Designing a minibinder against a thiol peroxidase

The target is a thiol peroxidase from the Terrabacteria group.

Target sequence: MSERTVAFRDTQLRVLGDALQPGDKAPEVELATGFLTKSKLLADTAGKIRLVSVVPSIDTSVCDAQTRRMNQEAANLGERVVVVTVSVDLPMAQKRWCGAAGVEHVLMLSDYLNLDFGKAYGTAVPDLGAEQRSIFVIDADDVIRYVEYVPGIGQHPNYDAALAAVRALL

Starting binder sequence: SEIIEMLIMMIMEMMEMMEIVIRYIRYLENRLEEEEEEDDGDDEEIKKILDKLSRALIKAFRLRRKLAKVIKKLEKALEEEEEENQ

Here is the predicted structure of the unmutated complex.
């Protein structure tokens, strides 16, 4: 079994679990939506195509740019698509960021309590207590149709490839 | 209850500390951008900024982890108070 890692500055940090692949059944996880409130990633978005954008922390410049890009794209993808951002930021920090940034089209879900998303989706970086930057496209039948695990914490994902995968399902 | 109020106060104080670290991260990111835009960019200064940025990011993640633990305690305390009021 090869060890999965993500680059952070001059070092490689361990990423837990096996990478998901297109064709896999997407795991169900419960994520925080607010202080002491929670939502199920799949059940609460049933019937939708989910473009899931995973960032280590919304408060850094690359994560900010990724989320703003996803918000812009969400306005143009139509009602069949829900755009989700997952991070380990507290829900209050996510709401504060959305208010300041004018972001209204992205569903913000927090994995801050137990890294349950990170463990199930193979994004957990235990040395940081955060997730590896990644993108998942999950179709209306809860099947993964696209996945990218970004090899460096500071690298941008391939936005065009992810969006092409979403549009192929429309 | 006094326990719930104490936990809320702890969370607020830790969130204030987090905002200070995040502001510092933003400052370092701006400094890095400025150094990288110079034609004769100072490689030693860029390395110093990157080292500081890495440490600040780790501190922010550690604070978040500590906050998550306190919030779990608050969630449990709220559940116990609800049971006592039944």
């Amino acid at each position: 079994m090869s060890e999965r890692t993500v680059a952070f500055r001059d070092t490689q940090l361990r990423v837990l679990g096996d990478a998901l692949q297109p064709g896999d059944k997407a795991p169900e996880v419960e994520l925080a939506t607010g202080f002491l409130t929670k939502s199920k990633l799949l059940a609460d978005t049933a019937g939708k195509i989910r473009l899931v954008s995973v960032v280590p922390s919304i408060d850094t410049s690359v994560c900010d740019a990724q989320t703003r890009r996803m918000n812009q794209e969400a306005a143009n993808l139509g009602e069949r698509v829900v755009v989700v951002t997952v991070s380990v930021d507290l829900p209050m920090a996510q709401k504060r960021w959305c208010g300041a940034a004018g972001v209204e089209h992205v569903l913000m879900l927090s994995d801050y309590l137990n890294l349950d998303f990170g463990k199930a989706y193979g994004t957990a970086v235990p040395d940081l207590g955060a997730e590896q930057r990644s993108i998942f496209v999950i179709d209306a039948d809860d099947v993964i149709r696209y996945v990218e695990y970004v090899p460096g914490i500071g690298q941008h994902p391939n936005y065009d490839a992810a969006l092409a995968a979403v549009r192929a399902l429309l | 209850s006094e326990i719930i109020e104490m936990l809320i106060m702890m969370i607020m104080e830790m969130m204030e500390m987090m905002e200070i670290v995040i502001r510092y991260i933003r400052y370092l990111e701006n400094r890095l951008e400025e150094e990288e835009e110079e034609d004769d960019g100072d490689d030693e200064e860029i390395k110093k900024i990157l080292d500081k940025l890495s440490r600040a990011l780790i501190k922010a993640f550690r604070l978040r982890r500590k906050l998550a633990k306190v919030i779990k305690k608050l969630e449990k305390a709220l559940e116990e108070e609800e049971e006592e009021n039944q």

All structures and changes in binding described here are computed predictions, and none is a laboratory measurement.

The first mutant, p.Ala68Gln in the binder's second helix, is predicted to bind more weakly than the starting design. Ala68 rests against target Tyr112, and with glutamine the model cannot place the binder reliably. The space probably suits only a small side chain. The starting design remains the running best.

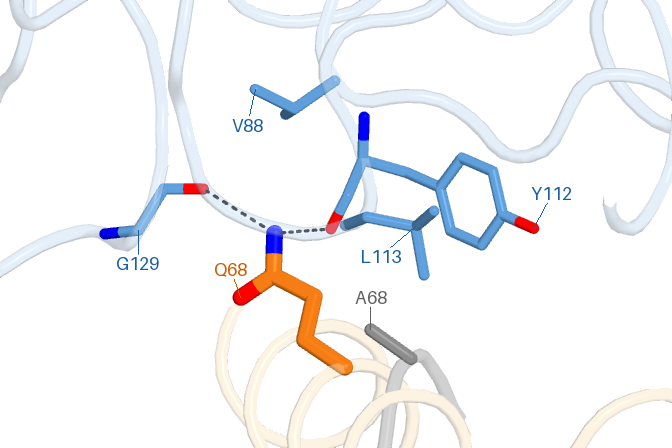
The binder's p.Ala68Gln beside target Tyr112 and Leu113, with the old side chain gray, the new one orange and the target blue. Each close-up shows one of several predicted models, with close polar atoms joined by dashes; the description keeps to bonds found in a majority of the models.

Combining p.Lys47Tyr with p.Arg65Pro is computed to be unfavorable. Lys47 only grazes target Arg9, while Arg65 hydrogen bonds to the backbone of target Pro126. The mutant has no dependable binding arrangement. Proline cannot make that bond and tends to disrupt helices, making it the likelier cause.

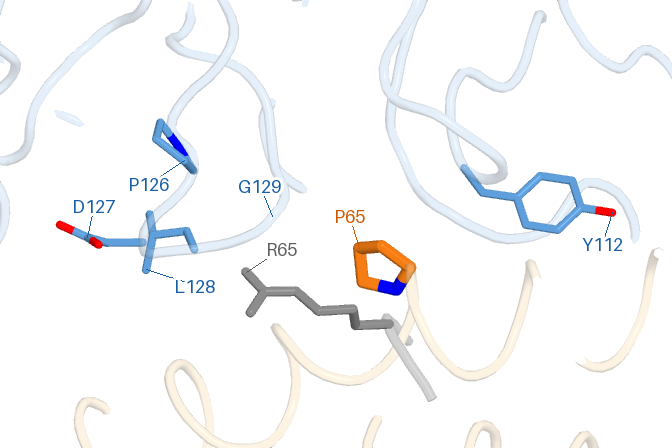
p.Arg65Pro, laid onto the earlier design's pose, near target Pro126.

A mutant with p.Met15Ile, p.Leu67Gln and p.Ala68Met ranks worse. The original residues lie against target Met92, Leu90 and Tyr112, respectively, and the new complex is too uncertain to read. Crowding at 68 or a polar group facing Leu90 could each be responsible.

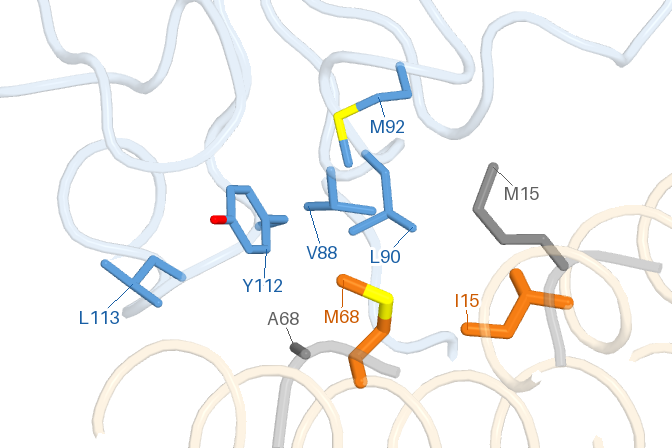
p.Ala68Met and p.Met15Ile with target Leu90, Met92 and Tyr112.

The pair p.Glu29Leu and p.Ile71Leu scores below the running best. Glu29, in the first helix, hydrogen bonds to the backbone of target Ser61, which a leucine side chain cannot do. Ile71 fits against target Phe35 and Tyr112, where a change in branching may matter. Again the binder's placement is uncertain.

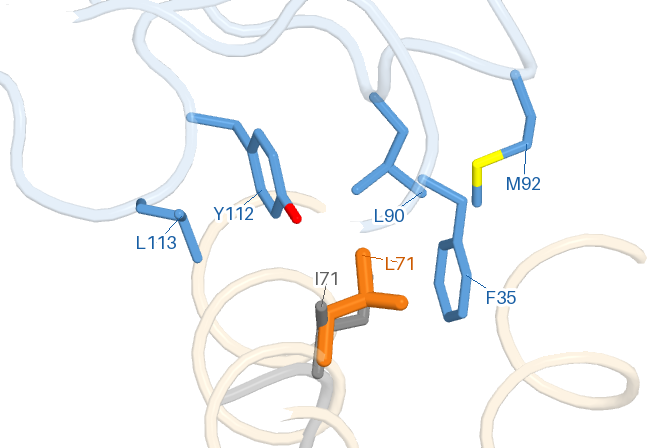
p.Ile71Leu, laid onto the earlier design's pose, near target Phe35 and Tyr112.

With p.Ala60Lys, the binder is predicted to bind more tightly. Alanine makes no consistent contact from this second-helix position. Lysine reaches the target, hydrogen bonding to Ser57 and forming salt bridges with Asp59 and Asp89, so a long, positive side chain seems well matched to this acidic patch. Binder Ile11, Phe61 and Arg64 also gain contacts with target Phe35, Val88 and Tyr112, respectively. This mutant becomes the running best.

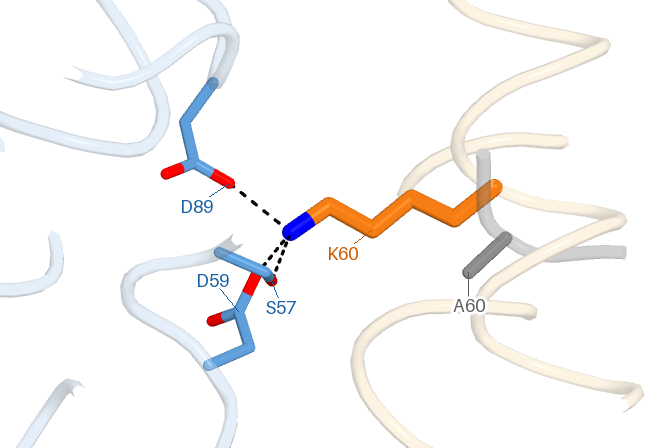
p.Ala60Lys with target Ser57, Asp59 and Asp89.

Together, p.Phe61Met, p.Arg64Tyr and p.Ile71Val rank about level with the running best and are not kept. Methionine stays by the target's loop around Leu128 but gives up its Pro56 and Ser57. Tyrosine trades Arg64's hydrogen bonds to the backbone of target Tyr112 and Gly129 for one to Asp89, and valine retains only target Leu113. Binder Arg65 now bonds to the Tyr112 backbone, so gains may offset losses.

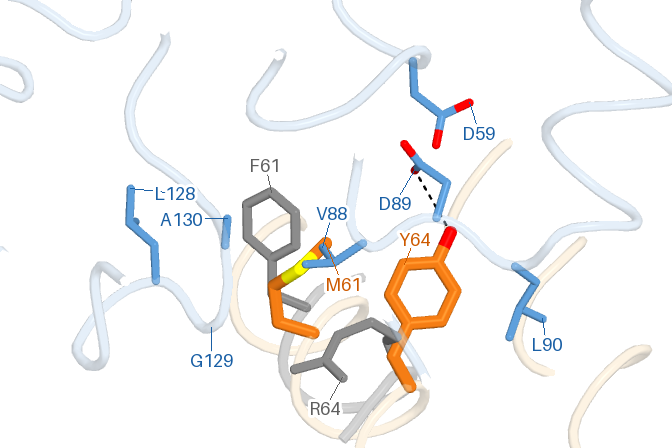
p.Phe61Met and p.Arg64Tyr with target Val88, Asp89, Leu90 and Leu128.

The replacements p.Ser54Asn and p.Glu75Leu are computed to be unfavorable. Asparagine adds target Phe8 to serine's contact with Arg9. Leucine meets target Leu113, but abandons glutamate's contact with Leu36 and salt bridge with Lys38, while binder Ile11 leaves target Phe35. These losses may outweigh the additions.

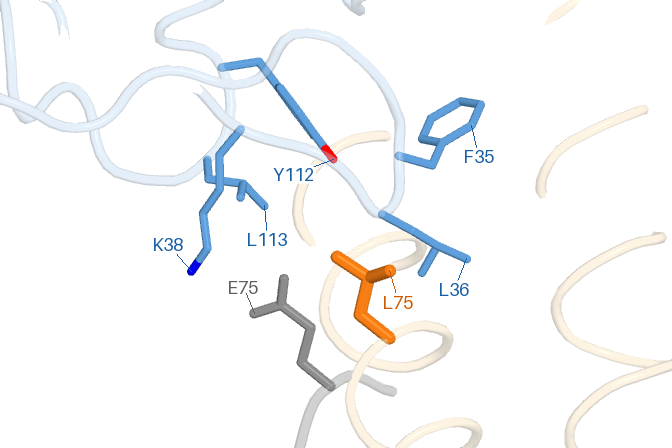
p.Glu75Leu with target Leu36, Lys38 and Leu113.

Pairing p.Ile71Leu with p.Glu75Asp ranks far worse, and no trustworthy complex emerges. Aspartate keeps the charge but may be too short to reach target Leu36 and Lys38. Leucine at 71 again accompanies a setback, suggesting a poor fit among target Phe35, Tyr112 and Leu113, although it is never tested alone.

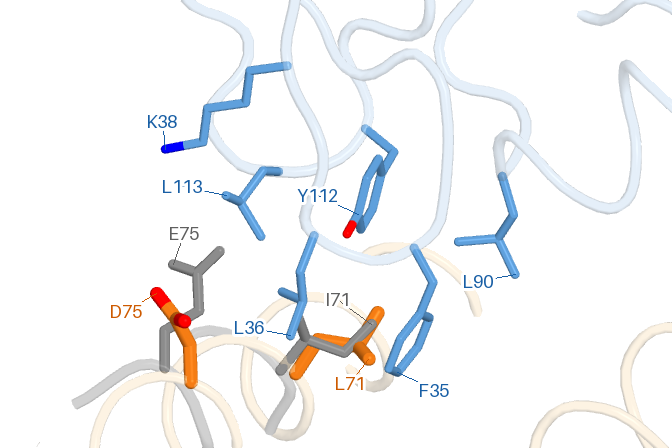
p.Ile71Leu and p.Glu75Asp with target Phe35, Leu36, Lys38 and Tyr112.

The mutant carrying p.Leu50Lys and p.Ser54Ala scores above the running best and takes its place. Leu50 only brushes target Arg9, and lysine makes no lasting contact. Ala54 touches target Phe8 as well as Arg9. Asparagine also reached both, so that contact alone does not explain the gain. Alanine's small size and preference for helices may help, as may a polar residue at 50.

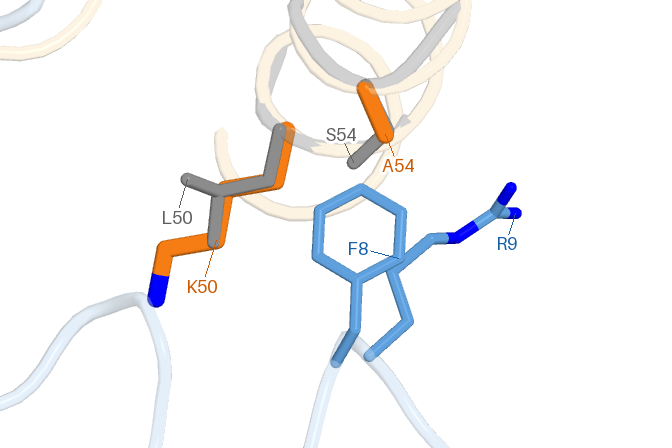
p.Ser54Ala and p.Leu50Lys near target Phe8 and Arg9.

Introducing p.Glu29Asn and p.Glu75His is computed to be favorable, and both are carried forward. Asn29 exchanges glutamate's contacts with target Thr60 and Ser61 for a hydrogen bond to the backbone of Asp59. His75 loses the salt bridge to target Lys38, but stays against Leu36 and hydrogen bonds to the backbone of Phe35. That salt bridge therefore appears dispensable. Removing a negative charge near target Asp59 may also help, though neither replacement can be credited alone.

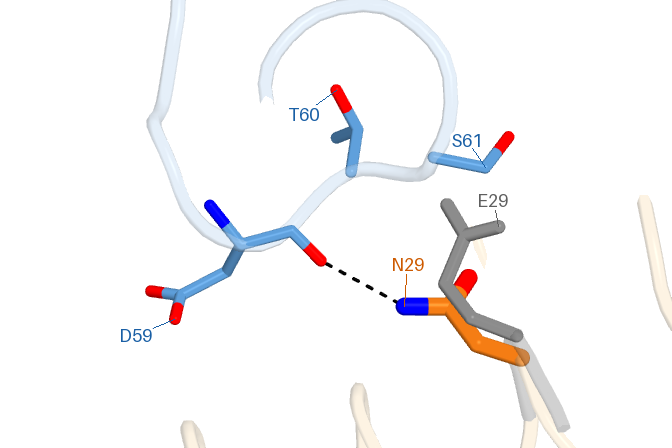
p.Glu29Asn with target Asp59, Thr60 and Ser61.

With p.Lys60Ser and p.Glu79Pro, the binder is predicted to bind much more weakly. Serine loses lysine's links to target Ser57, Asp59 and Asp89, and binder Arg64 loses its bond to target Gly129. Position 79 stays clear of the target either way, but proline may disturb the second helix.

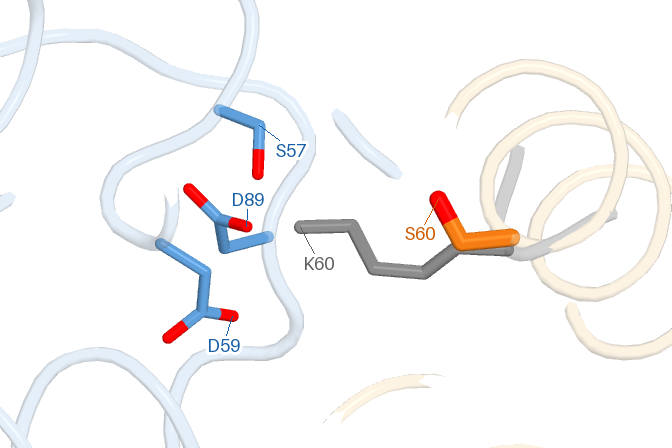
p.Lys60Ser near target Ser57, Asp59 and Asp89.

The combination of p.Ala54Lys and p.Lys72Thr scores far below the running best. Lys54 still touches target Phe8 and Arg9, but brings a positive charge beside the arginine. Lys72 lies along target Leu113 and hydrogen bonds to its backbone and to Asn114, whereas the short threonine hardly reaches Leu113. Both charge repulsion and lost bonds are plausible causes.

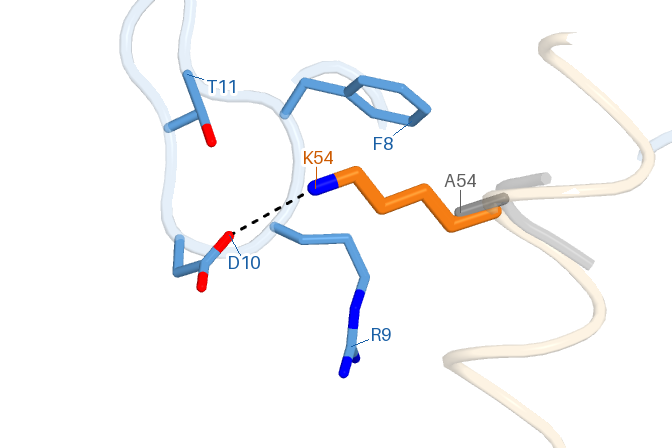
p.Ala54Lys beside target Phe8 and Arg9.

A mutant with p.Leu57Tyr and p.Phe61Tyr ranks far worse. Leu57 sits against target Thr60, and Phe61 nestles among target Pro56, Ser57, Val88, Leu128 and Ala130. The tyrosine version cannot be placed with confidence. A larger ring at 57 or an added hydroxyl at 61 may be hard to accommodate.

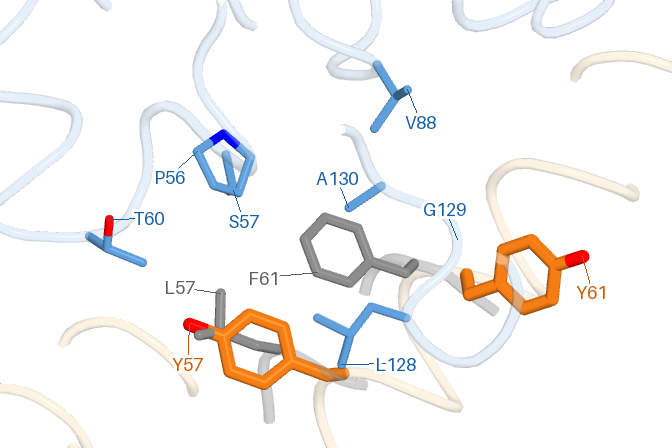
p.Phe61Tyr and p.Leu57Tyr with target Pro56, Thr60, Val88 and Leu128.

On its own, p.Ala68Ser is computed to be roughly neutral, and alanine stays. Serine remains against target Tyr112 and hydrogen bonds to its backbone, but loses alanine's contact with Leu113. Set beside glutamine, this suggests that small size matters more here than polarity.

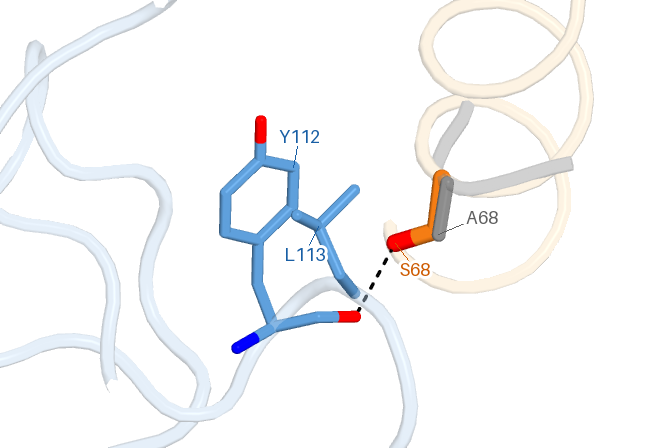
p.Ala68Ser with target Tyr112 and Leu113.

The mutant combining p.Lys47Glu, p.Leu67Ile and p.Ile71Val is predicted to bind more tightly and becomes the running best. Glu47 forms a salt bridge with target Arg9, where lysine offered a like charge and no stable contact. Ile67 keeps leucine's contact with target Leu90, and Val71 adds target Leu113 to Phe35 and Tyr112. The charge reversal is an attractive explanation, but it is not tested separately.

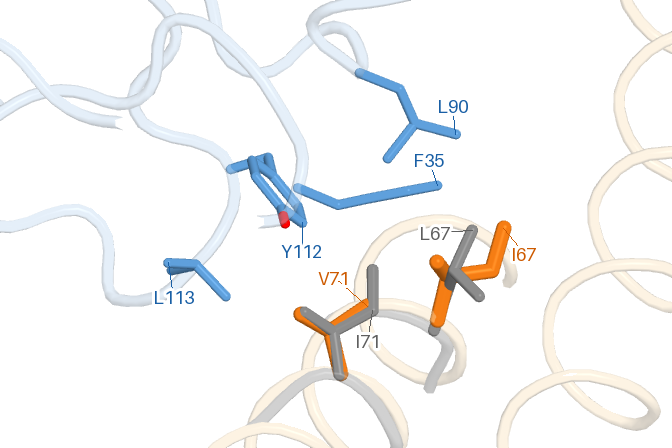
p.Ile71Val and p.Leu67Ile with target Phe35, Leu90, Tyr112 and Leu113.

Combining p.Lys60Tyr with p.Ala68Ser leaves the ranking essentially unchanged, so neither is adopted. Ser68 again bonds to the backbone of target Tyr112. Tyrosine gives up lysine's salt bridges and its bond to target Ser57, yet hydrogen bonds to target Asp89. Reaching this patch with a hydrogen bond donor may thus matter more than carrying a charge.

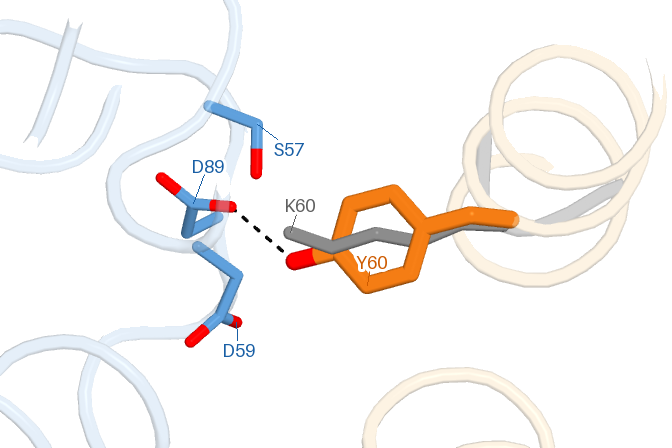
p.Lys60Tyr with target Ser57, Asp59 and Asp89.

The set p.Ile25His, p.Leu57Gln and p.Arg65Met scores below the running best. Ile25 and Leu57 lie against target Asp59 and Thr60, respectively, while their polar successors make only glancing contacts. Methionine loses arginine's faint touch on target Pro126. Binder Ile22 and Asn29 also lose target Asp59, suggesting that the first helix sits less well on that loop.

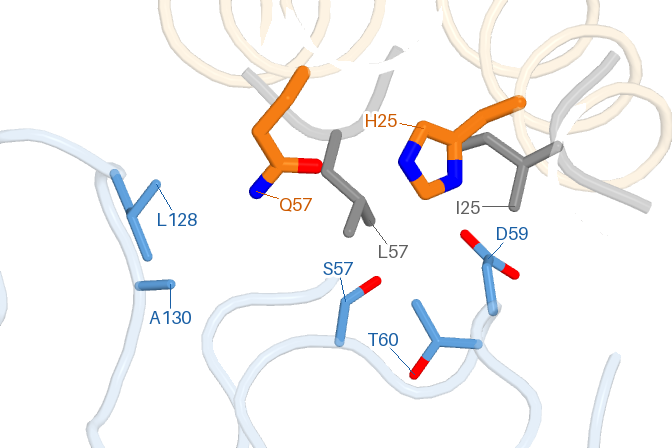
p.Leu57Gln and p.Ile25His near target Asp59, Thr60 and Leu128.

Together, p.Lys50Tyr, p.Phe61Met and p.Lys72His are computed to be strongly unfavorable. Tyr50 leans on target Arg9, which lysine only skims, but binder Ala54 loses Phe8 and Arg9. Met61 keeps just target Leu128 and Gly129 from the ring's broad footprint. His72 holds target Asn114 but loses the backbone bond to Leu113. Methionine at 61 was tolerated in another combination, so the drop may reflect accumulated losses.

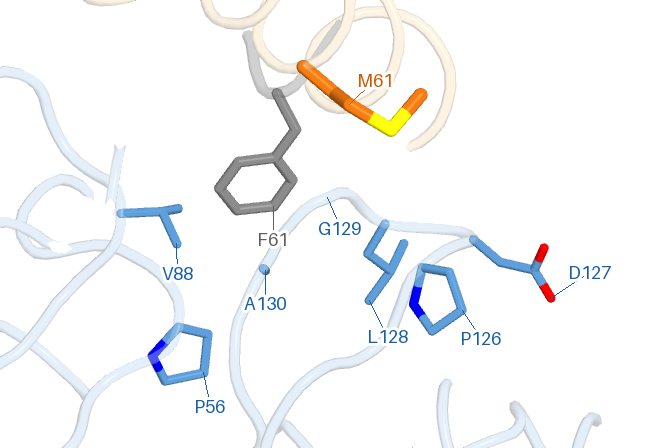
p.Phe61Met with target Pro56, Val88, Leu128 and Gly129.

The best design overall carries p.Glu29Asn, p.Lys47Glu, p.Leu50Lys, p.Ser54Ala, p.Ala60Lys, p.Leu67Ile, p.Ile71Val and p.Glu75His. It ranks far better than the start, and its interface is predicted with confidence.

Final binder sequence: SEIIEMLIMMIMEMMEMMEIVIRYIRYLNNRLEEEEEEDDGDDEEIEKIKDKLARALIKKFRLRRKIAKVVKKLHKALEEEEEENQ

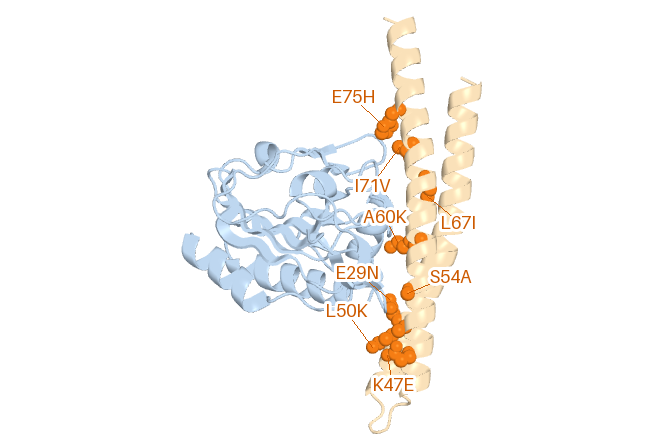
The final complex, with the target pale blue, the binder pale orange and the side chains that differ from the start as orange spheres.

The predictions favor a second helix that combines nonpolar contacts with well-placed polar groups. The clearest single gain is lysine at binder position 60, facing target Ser57, Asp59 and Asp89, though tyrosine appears to substitute. Position 68 needs a small residue, alanine or serine, against target Tyr112. The best design also uses Phe61 between the target's Pro56 and Leu128 loops, Ile67 and Val71 on the target's hydrophobic surface of Phe35, Leu90 and Tyr112, and Arg64, Lys72 and His75 to hydrogen bond with the target backbone.

Around target Phe8 and Arg9, the predictions favor a small Ala54 with acidic residues at 47 and 51. The binder's first helix contributes Met15 against target Met92, Glu19 paired with target Arg96, and Ile22, Ile25 and Asn29 at target Asp59. Bulk at 68 is the best-supported thing to avoid. Proline in the second helix, leucine at 71, lysine at 54, tyrosine at 57 or 61, and short side chains at 60 or 72 also look risky, although that evidence comes largely from mutants with several replacements.